Changes to a minibinder against a DUF3310 domain-containing protein

The target was a DUF3310 domain-containing protein from Lactobacillaceae.

Target sequence: MKVKLDAVLEALTFASDDGSYYYNTKTGEIQYASSEFDGDLEYEELDENPDQYIELPGPFDIDDYSIMRDFINSLPAGDQQTDLANSIRGRGAFRSFRATLDRFGITDKWYTFKDDAYRQIAIDWCNDNHIEYEE

Starting binder sequence: QLSDSELRRAIRILAQEFLFEIMARLFDDDDDDGYFNEDDYNNYRREFFRAMNDDEREFLRRLRRLLQ

Folding the sequences together gives this model.
């Protein structure tokens, strides 16, 4: 049974503190349980079937700041790398980082890099849980 | 003409752009004079969903539904 890697990646992308995503080991599907929204997985089902479900990483398991640093370090030495590195060292880091990306015209490159980093997190999670995945 | 995989990537990136704006509001508008560090960033990320207004939550929910 193989999970769609995009489904894992999408769960990571939408991860929040109001609910959790679960891999259903019987169906191969990703399901969402939330106290604030109608998910497709009820908490009663989880409580009754704890061995059927594997929880996906939540927002506390994803270090977006580290991904920002990794992106900066991936750039060639030069003004882009230097200015982005300085942008994240003080207050206003998110706005400064975005303004710097926009000034250099590399905002799409950043979001592509971030999506690729999330994809690697999804792959690592699958491997750590011995879940086969497909593209 | 976009493949399903390309469309899903575009929607994920749109979601990440939207979430970046929310994080910028949470993190950069904090009146704490302290030095920036990773723990402060992660603490504000924990309040991420509660910082959204109803329209923002609905927009994110609609993006999620496009991928279902």
């Amino acid at each position: 049974m193989k999970v769609k890697l995009d489904a894992v990646l999408e769960a990571l992308t939408f991860a929040s503190d109001d609910g959790s995503y679960y891999y259903n080991t019987k169906t191969g599907e990703i399901q969402y349980a939330s106290s604030e929204f109608d998910g497709d997985l009820e908490y009663e089902e989880l409580d009754e079937n704890p061995d059927q479900y594997i929880e996906l990483p939540g927002p506390f398991d994803i270090d977006d700041y580290s991904i920002m640093r990794d992106f900066i370090n991936s750039l060639p030495a030069g003004d882009q790398q230097t200015d982005l590195a300085n942008s994240i060292r003080g207050r206003g880091a998110f706005r400064s980082f975005r303004a710097t990306l926009d000034r250099f015209g590399i905002t799409d490159k950043w979001y592509t890099f971030k999506d690729d980093a999330y994809r690697q997190i999804a792959i690592d999670w699958c491997n750590d849980n011995h879940i086969e995945y497909e593209e | 003409q976009l493949s399903d995989s390309e469309l899903r990537r575009a929607i994920r990136i749109l979601a990440q752009e939207f979430l970046f704006e929310i994080m910028a509001r949470l993190f950069d508008d904090d009146d704490d004079d302290g030095y920036f560090n990773e723990d402060d960033y992660n603490n504000y990320r924990r309040e991420f969903f509660r910082a959204m207004n109803d329209d923002e939550r609905e927009f994110l929910r609609r993006l999620r539904r496009l991928l279902q």

All structures and binding changes below were computed from predicted interfaces, and none was measured.

The first mutant combined R8N and R57A. Binder R8 had formed a salt bridge with target E10 and lain against D6, while R57 had no stable contact. Predicted binding was level with the starting design, which remained the running best. N8 hydrogen-bonded to target D6, and binder R64 picked up a salt bridge with E10, which may have offset the lost charge pairing.

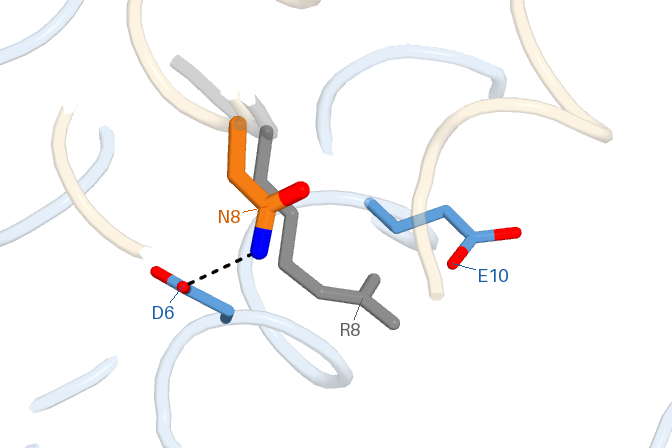
R8N beside target D6 and E10, with the old side chain in gray, the new one in orange and target residues in blue. The close-ups each come from a single predicted structure, whose polar contacts are dashed; the text follows the consensus of the predictions, so the two can differ.

R12M was paired with R57Y. Binder R12 had formed salt bridges with target D6, E10 and D115, whereas R57 was unengaged. This mutant was predicted to bind far worse and was dropped. M12 rested on target E10 and T13, and Y57 reached target F37. Removing a positive charge from among acidic residues was the likely cost, although the tyrosine could have contributed.

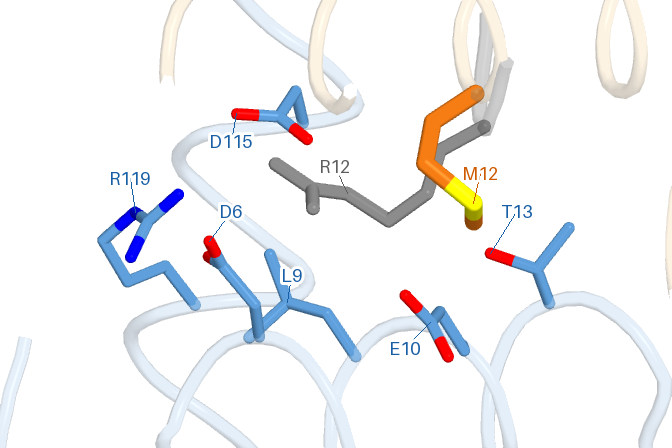
R12M with target D6, L9, E10, T13, D115 and R119.

R9K and E21D each preserved a charge. Binder R9 had paired with target D115 and D116 and hydrogen-bonded to the T112 backbone, and E21 had paired with target R98. The complex was expected to form about as readily, so the running best stood. D21 kept its salt bridge, while K9 only grazed T112 and D115, suggesting that the specific bonds of R9 were dispensable.

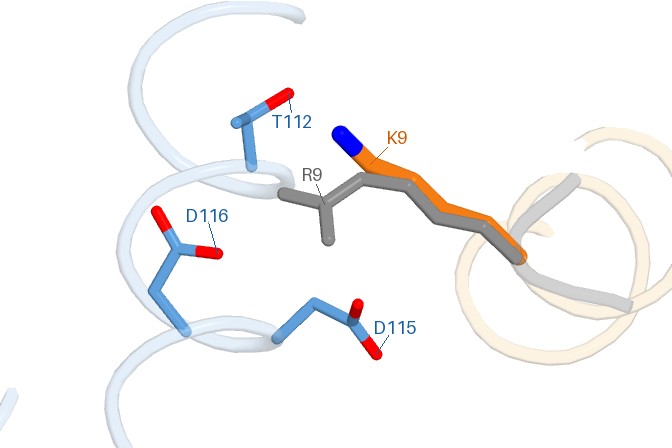
R9K near target T112, D115 and D116.

A24D came with N42H. Binder A24 had sat against target F94 and R95, and N42 had scarcely reached D63. The modelled result was a loss relative to the running best. D24 hydrogen-bonded to the target backbone from A93 to R95, and H42 to target D63 and S66. Binder D28 had used that same backbone, so a second carboxylate there may have been unfavorable, but the new contacts did not themselves explain the loss.

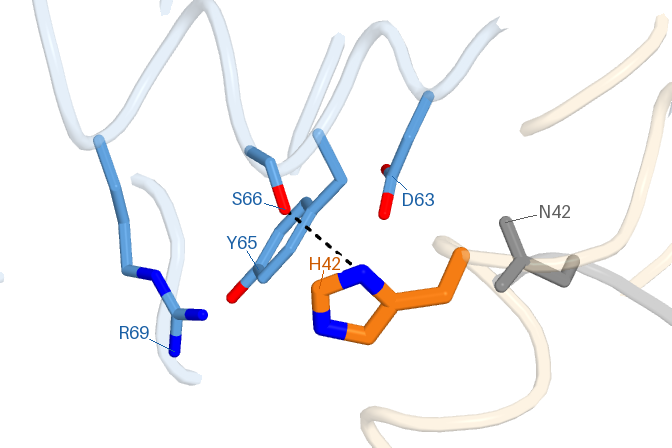
N42H with target D63, Y65, S66 and R69.

A24E was combined with D28N. Binder A24 had touched target F94 and R95, and D28 had hydrogen-bonded to the backbone from A93 to R95. The prediction was for roughly equal binding, and neither change was kept. N28 gave up those hydrogen bonds, while the longer E24 reached target R98 and formed a salt bridge. The gain and the loss may have cancelled.

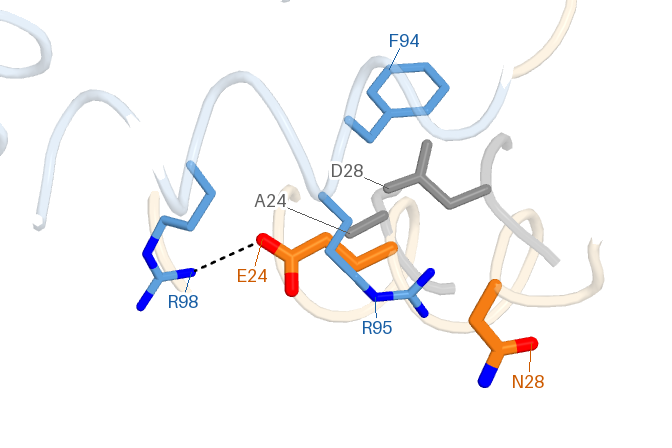
D28N and A24E near target F94, R95 and R98, with the old binder laid onto the new pose.

E38H and F49Y followed, both in the binder's second helix. E38 had lain on target Y65, close to the like-charged D63, and F49 on target S16, D18 and F37. The complex was computed to form as readily as before, leaving the running best unchanged. H38 hydrogen-bonded to D63, and Y49 to target E36, but binder R50 lost its salt bridge with target D17. Exposed hydrogen bonds compete with water, which may be why these brought no net benefit.

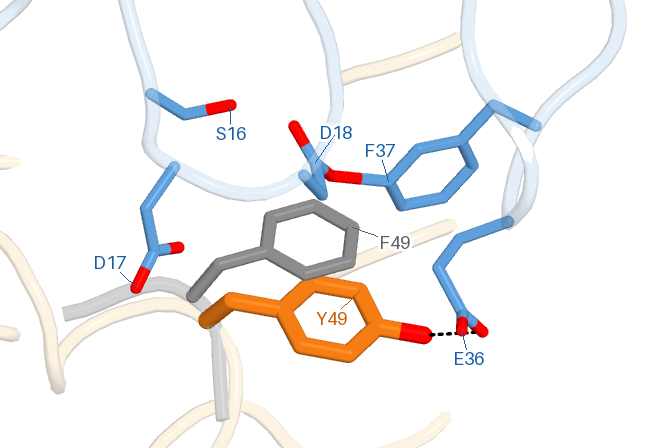
F49Y with target S16, D17, D18, E36 and F37.

R61T and L63M altered the binder's third helix, where R61 had rested on target F37 and L63 on target F14. Predicted binding fell below that of the running best. M63 still met F14, but the short T61 hardly reached F37. Lost cover of that aromatic ring was a plausible cause, as was a poorer fit of the flexible methionine.

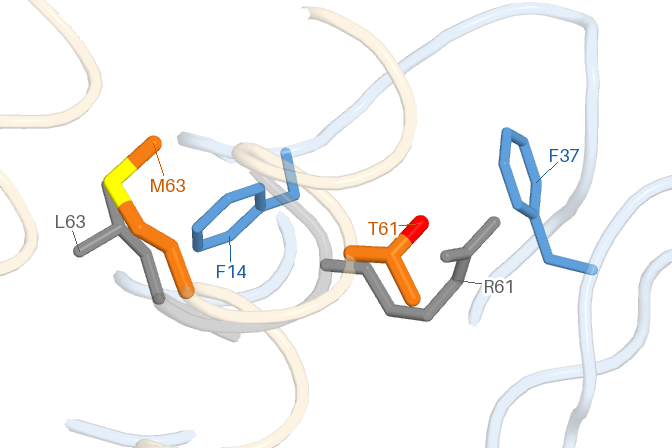
L63M and R61T beside target F14 and F37.

F49W was paired with L67Y. Binder F49 had contacted target S16, D18 and F37, and L67 had contacted target E10 and F14. This mutant was predicted to bind better and became the running best. W49 stayed against F37 and hydrogen-bonded to D18, while Y67 lay along target D6 and E10 and hydrogen-bonded to the D6 backbone. Large rings bearing a polar group appeared to suit these partly acidic surfaces, though neither change was tested alone.

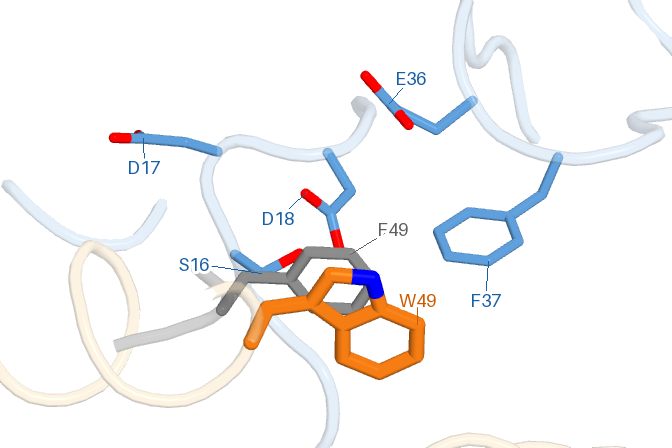
F49W with target S16, D17, D18, E36 and F37.

With W49 and Y67 carried forward, A24G and E38P were introduced. Binder A24 had leaned on target R95, and E38 on target Y65. The complex was expected to form less readily, and the mutant was set aside. P38 kept the Y65 contact, while G24 barely met F94 and R95. Besides losing the methyl group's contact, glycine may have loosened its helix, and proline may have constrained the start of the next.

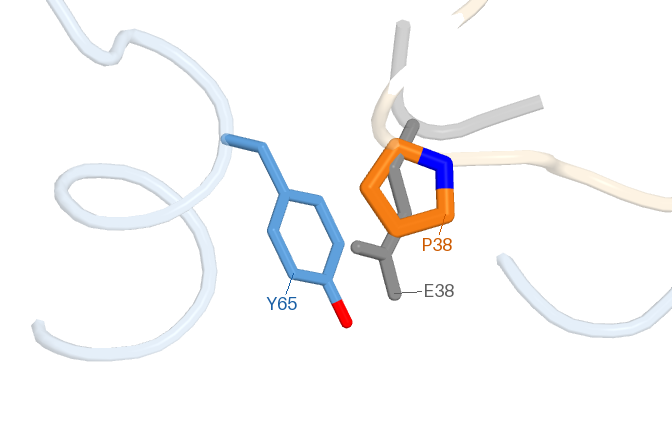
E38P against target Y65.

Y35E came with Y41M. In the binder, Y35 had only brushed target R89 and G90, whereas Y41 had nestled among target D64, Y65, M68 and F94. The computed outcome was a large loss against the running best. E35 made little contact, and M41 kept the same neighbors as the tyrosine, so contacts alone gave no clear explanation. A thin, flexible chain may have filled this aromatic site less well than a ring.

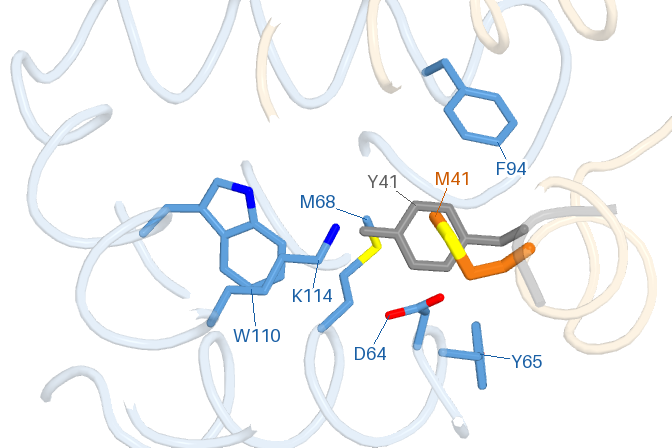
Y41M with target D64, Y65, M68, F94, W110 and K114.

R61L and L63K returned to the binder residues lying on target F37 and F14, respectively. The mutant was predicted to bind far worse and was discarded. Neither L61 nor K63 held a stable contact. Together with R61T and L63M, this suggested that both target rings needed cover, and that a charged lysine suited F14 poorly.

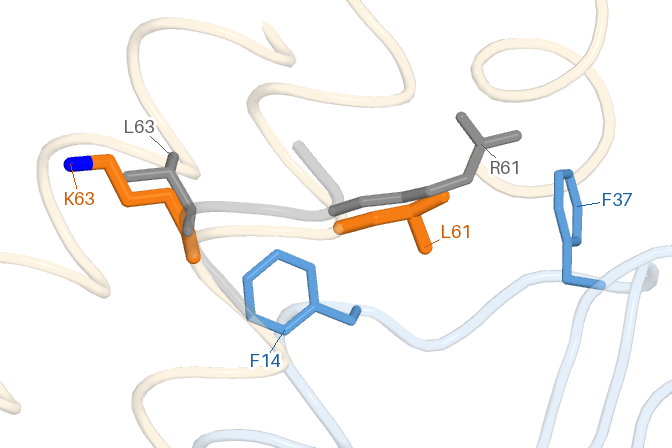
L63K and R61L near target F14 and F37.

E21K was combined with M23F. Binder E21 had formed a salt bridge with target R98, and M23 had lain against target F94. The modelled complex formed much less readily, so the running best stood. F23 still touched F94, but K21 placed a positive charge beside R98, which now paired with binder E17. Repulsion was a likely cause, consistent with the earlier tolerance of D21, although the bulkier F23 could have shared responsibility.

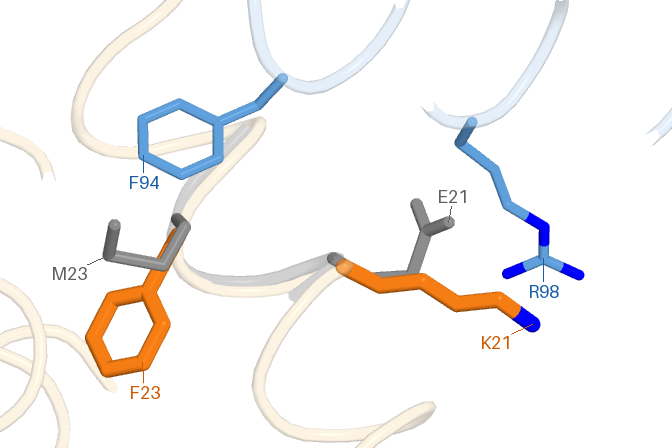
M23F and E21K with target F94 and R98.

I13R was paired with R45M. Binder I13 had touched target Y111, while R45 had contacted target A15 and P59, formed a salt bridge with D64 and hydrogen-bonded to Y118. Predicted binding showed a gain, and this mutant became the running best. R13 kept the Y111 contact and added a salt bridge with target D108, whereas M45 only skimmed P59 and F60. Elsewhere, binder F20 reached target M68 and D28 paired with R95. The new charge pair offered a plausible reason, but a better overall fit without R45 was also possible.

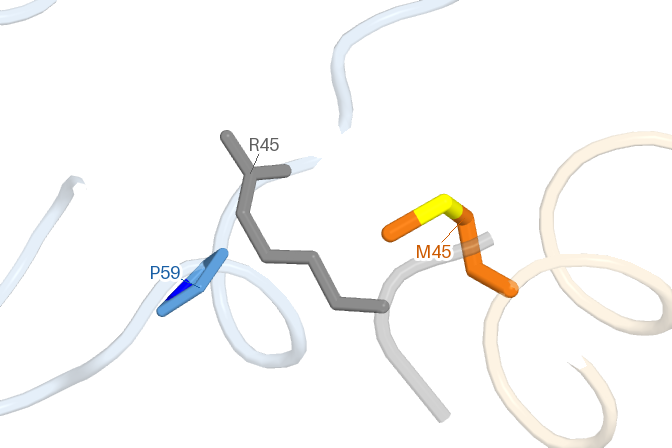
R45M near target P59, with the old binder laid onto the new pose.

On the design now also carrying R13 and M45, I11V and R46A shortened binder residues that had only grazed target F14 and F60, respectively. The mutant was predicted to bind worse and was not kept. V11 had no stable contact, A46 settled against F60, and binder R57 lost a salt bridge with target D17. The direct contacts explained little, though less positive charge near the target's acidic loop may have mattered.

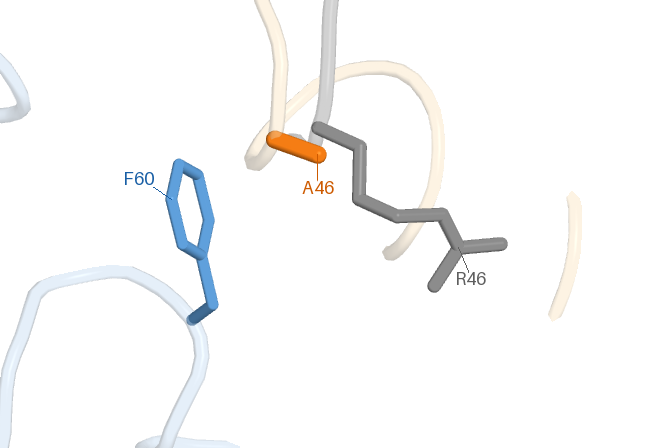
R46A beside target F60.

Q16S came with F27W. Binder Q16 had hydrogen-bonded to target K114 and lain against Y118, while F27 had been at the edge of target F94. The complex was expected to form less readily than with the running best. S16 kept the K114 bond and touched target Y111 but no longer reached Y118, and W27 found no stable partner. The glutamine's length may therefore have been useful, or the tryptophan hard to accommodate.

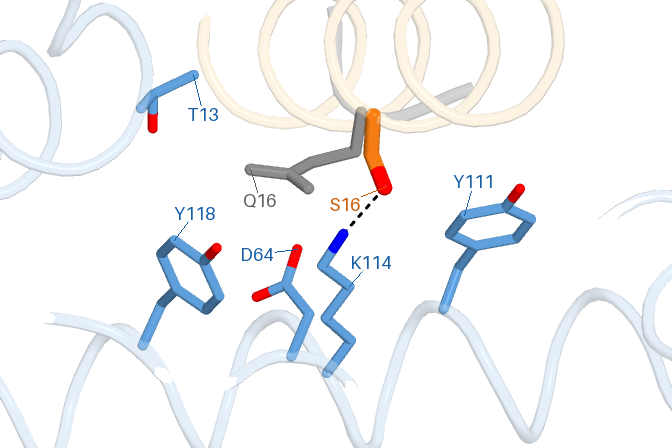
Q16S with target T13, D64, Y111, K114 and Y118.

R8M was combined with F27M. Binder R8 had by now formed a salt bridge with target D6, and F27 had only slight contact with target F94. The computed result was a loss relative to the running best. M27 lay along target G92, A93 and F94, while M8 touched D6 without pairing with it. Since the hydrogen-bonding N8 had been tolerated earlier, D6 may have needed a polar partner, though an effect of M27 could not be excluded.

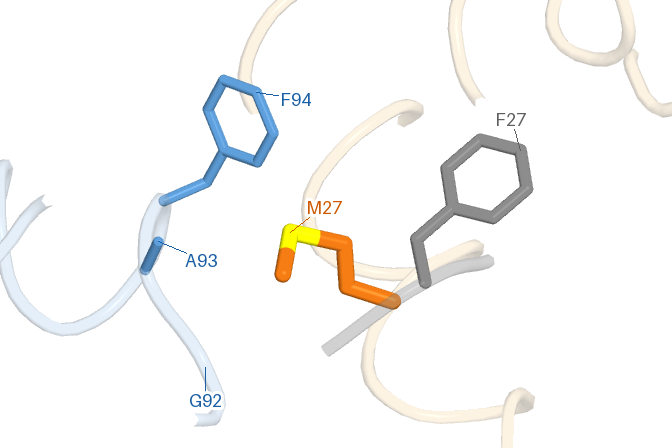
F27M with target G92, A93 and F94.

R8M was also paired with R9L, replacing binder arginines that had formed salt bridges with target D6 and D115, respectively. This mutant was predicted to bind far worse and was dropped. M8 and L9 still touched those aspartates but offered neither charge nor hydrogen bonds. The larger loss than with R8M and F27M, along with the tolerance of K9, suggested that position 9 benefited from a positive charge even without firm salt bridges.

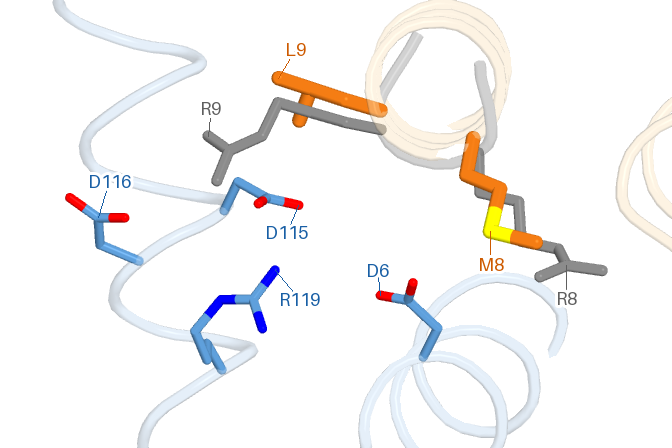
R9L and R8M with target D6, D115, D116 and R119.

The best design overall carried I13R, R45M, F49W and L67Y. It was predicted to bind better than the starting design, and its interface was modelled with confidence.

Final binder sequence: QLSDSELRRAIRRLAQEFLFEIMARLFDDDDDDGYFNEDDYNNYMREFWRAMNDDEREFLRRLRRLYQ

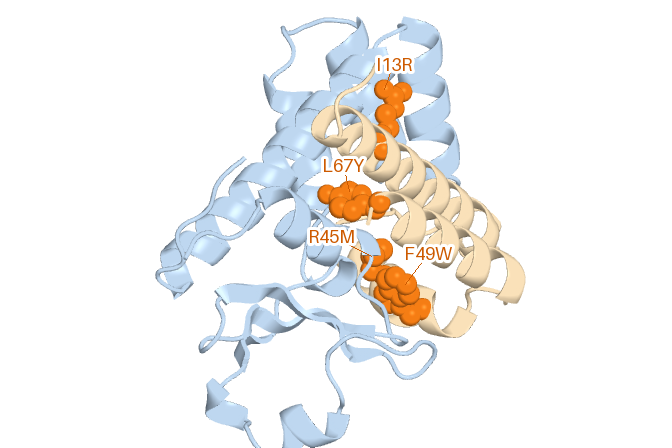
The whole final complex, with the target in pale blue, the binder in pale orange and side chains differing from the start as orange spheres.

Because changes came in pairs, the preferences of single positions remained inferences. The predictions favored a positively charged face on the binder's first helix, with R8, R9, R12 and R13 facing target D6, D115 and D108, and Q16 reaching K114 and Y118. Around target F94 they favored keeping the nonpolar F20, M23 and A24 and the aromatic F36 and Y41, with the acidic D28 and D29 beside target R95. They also favored large polar aromatics at binder positions 49 and 67, L63 on target F14 and arginine at 61, which paired with target D18 in the final model. Position 45 did not require its salt bridge.

The predictions weighed against nonpolar replacements for the arginines at binder positions 8, 9 and 12, lysine at 21 or 63, and loss of the ring at 41. Glycine or aspartate at 24 and proline at 38 also appeared only in mutants with weaker predicted binding. Added hydrogen bonds alone did not reliably improve the modelled interface.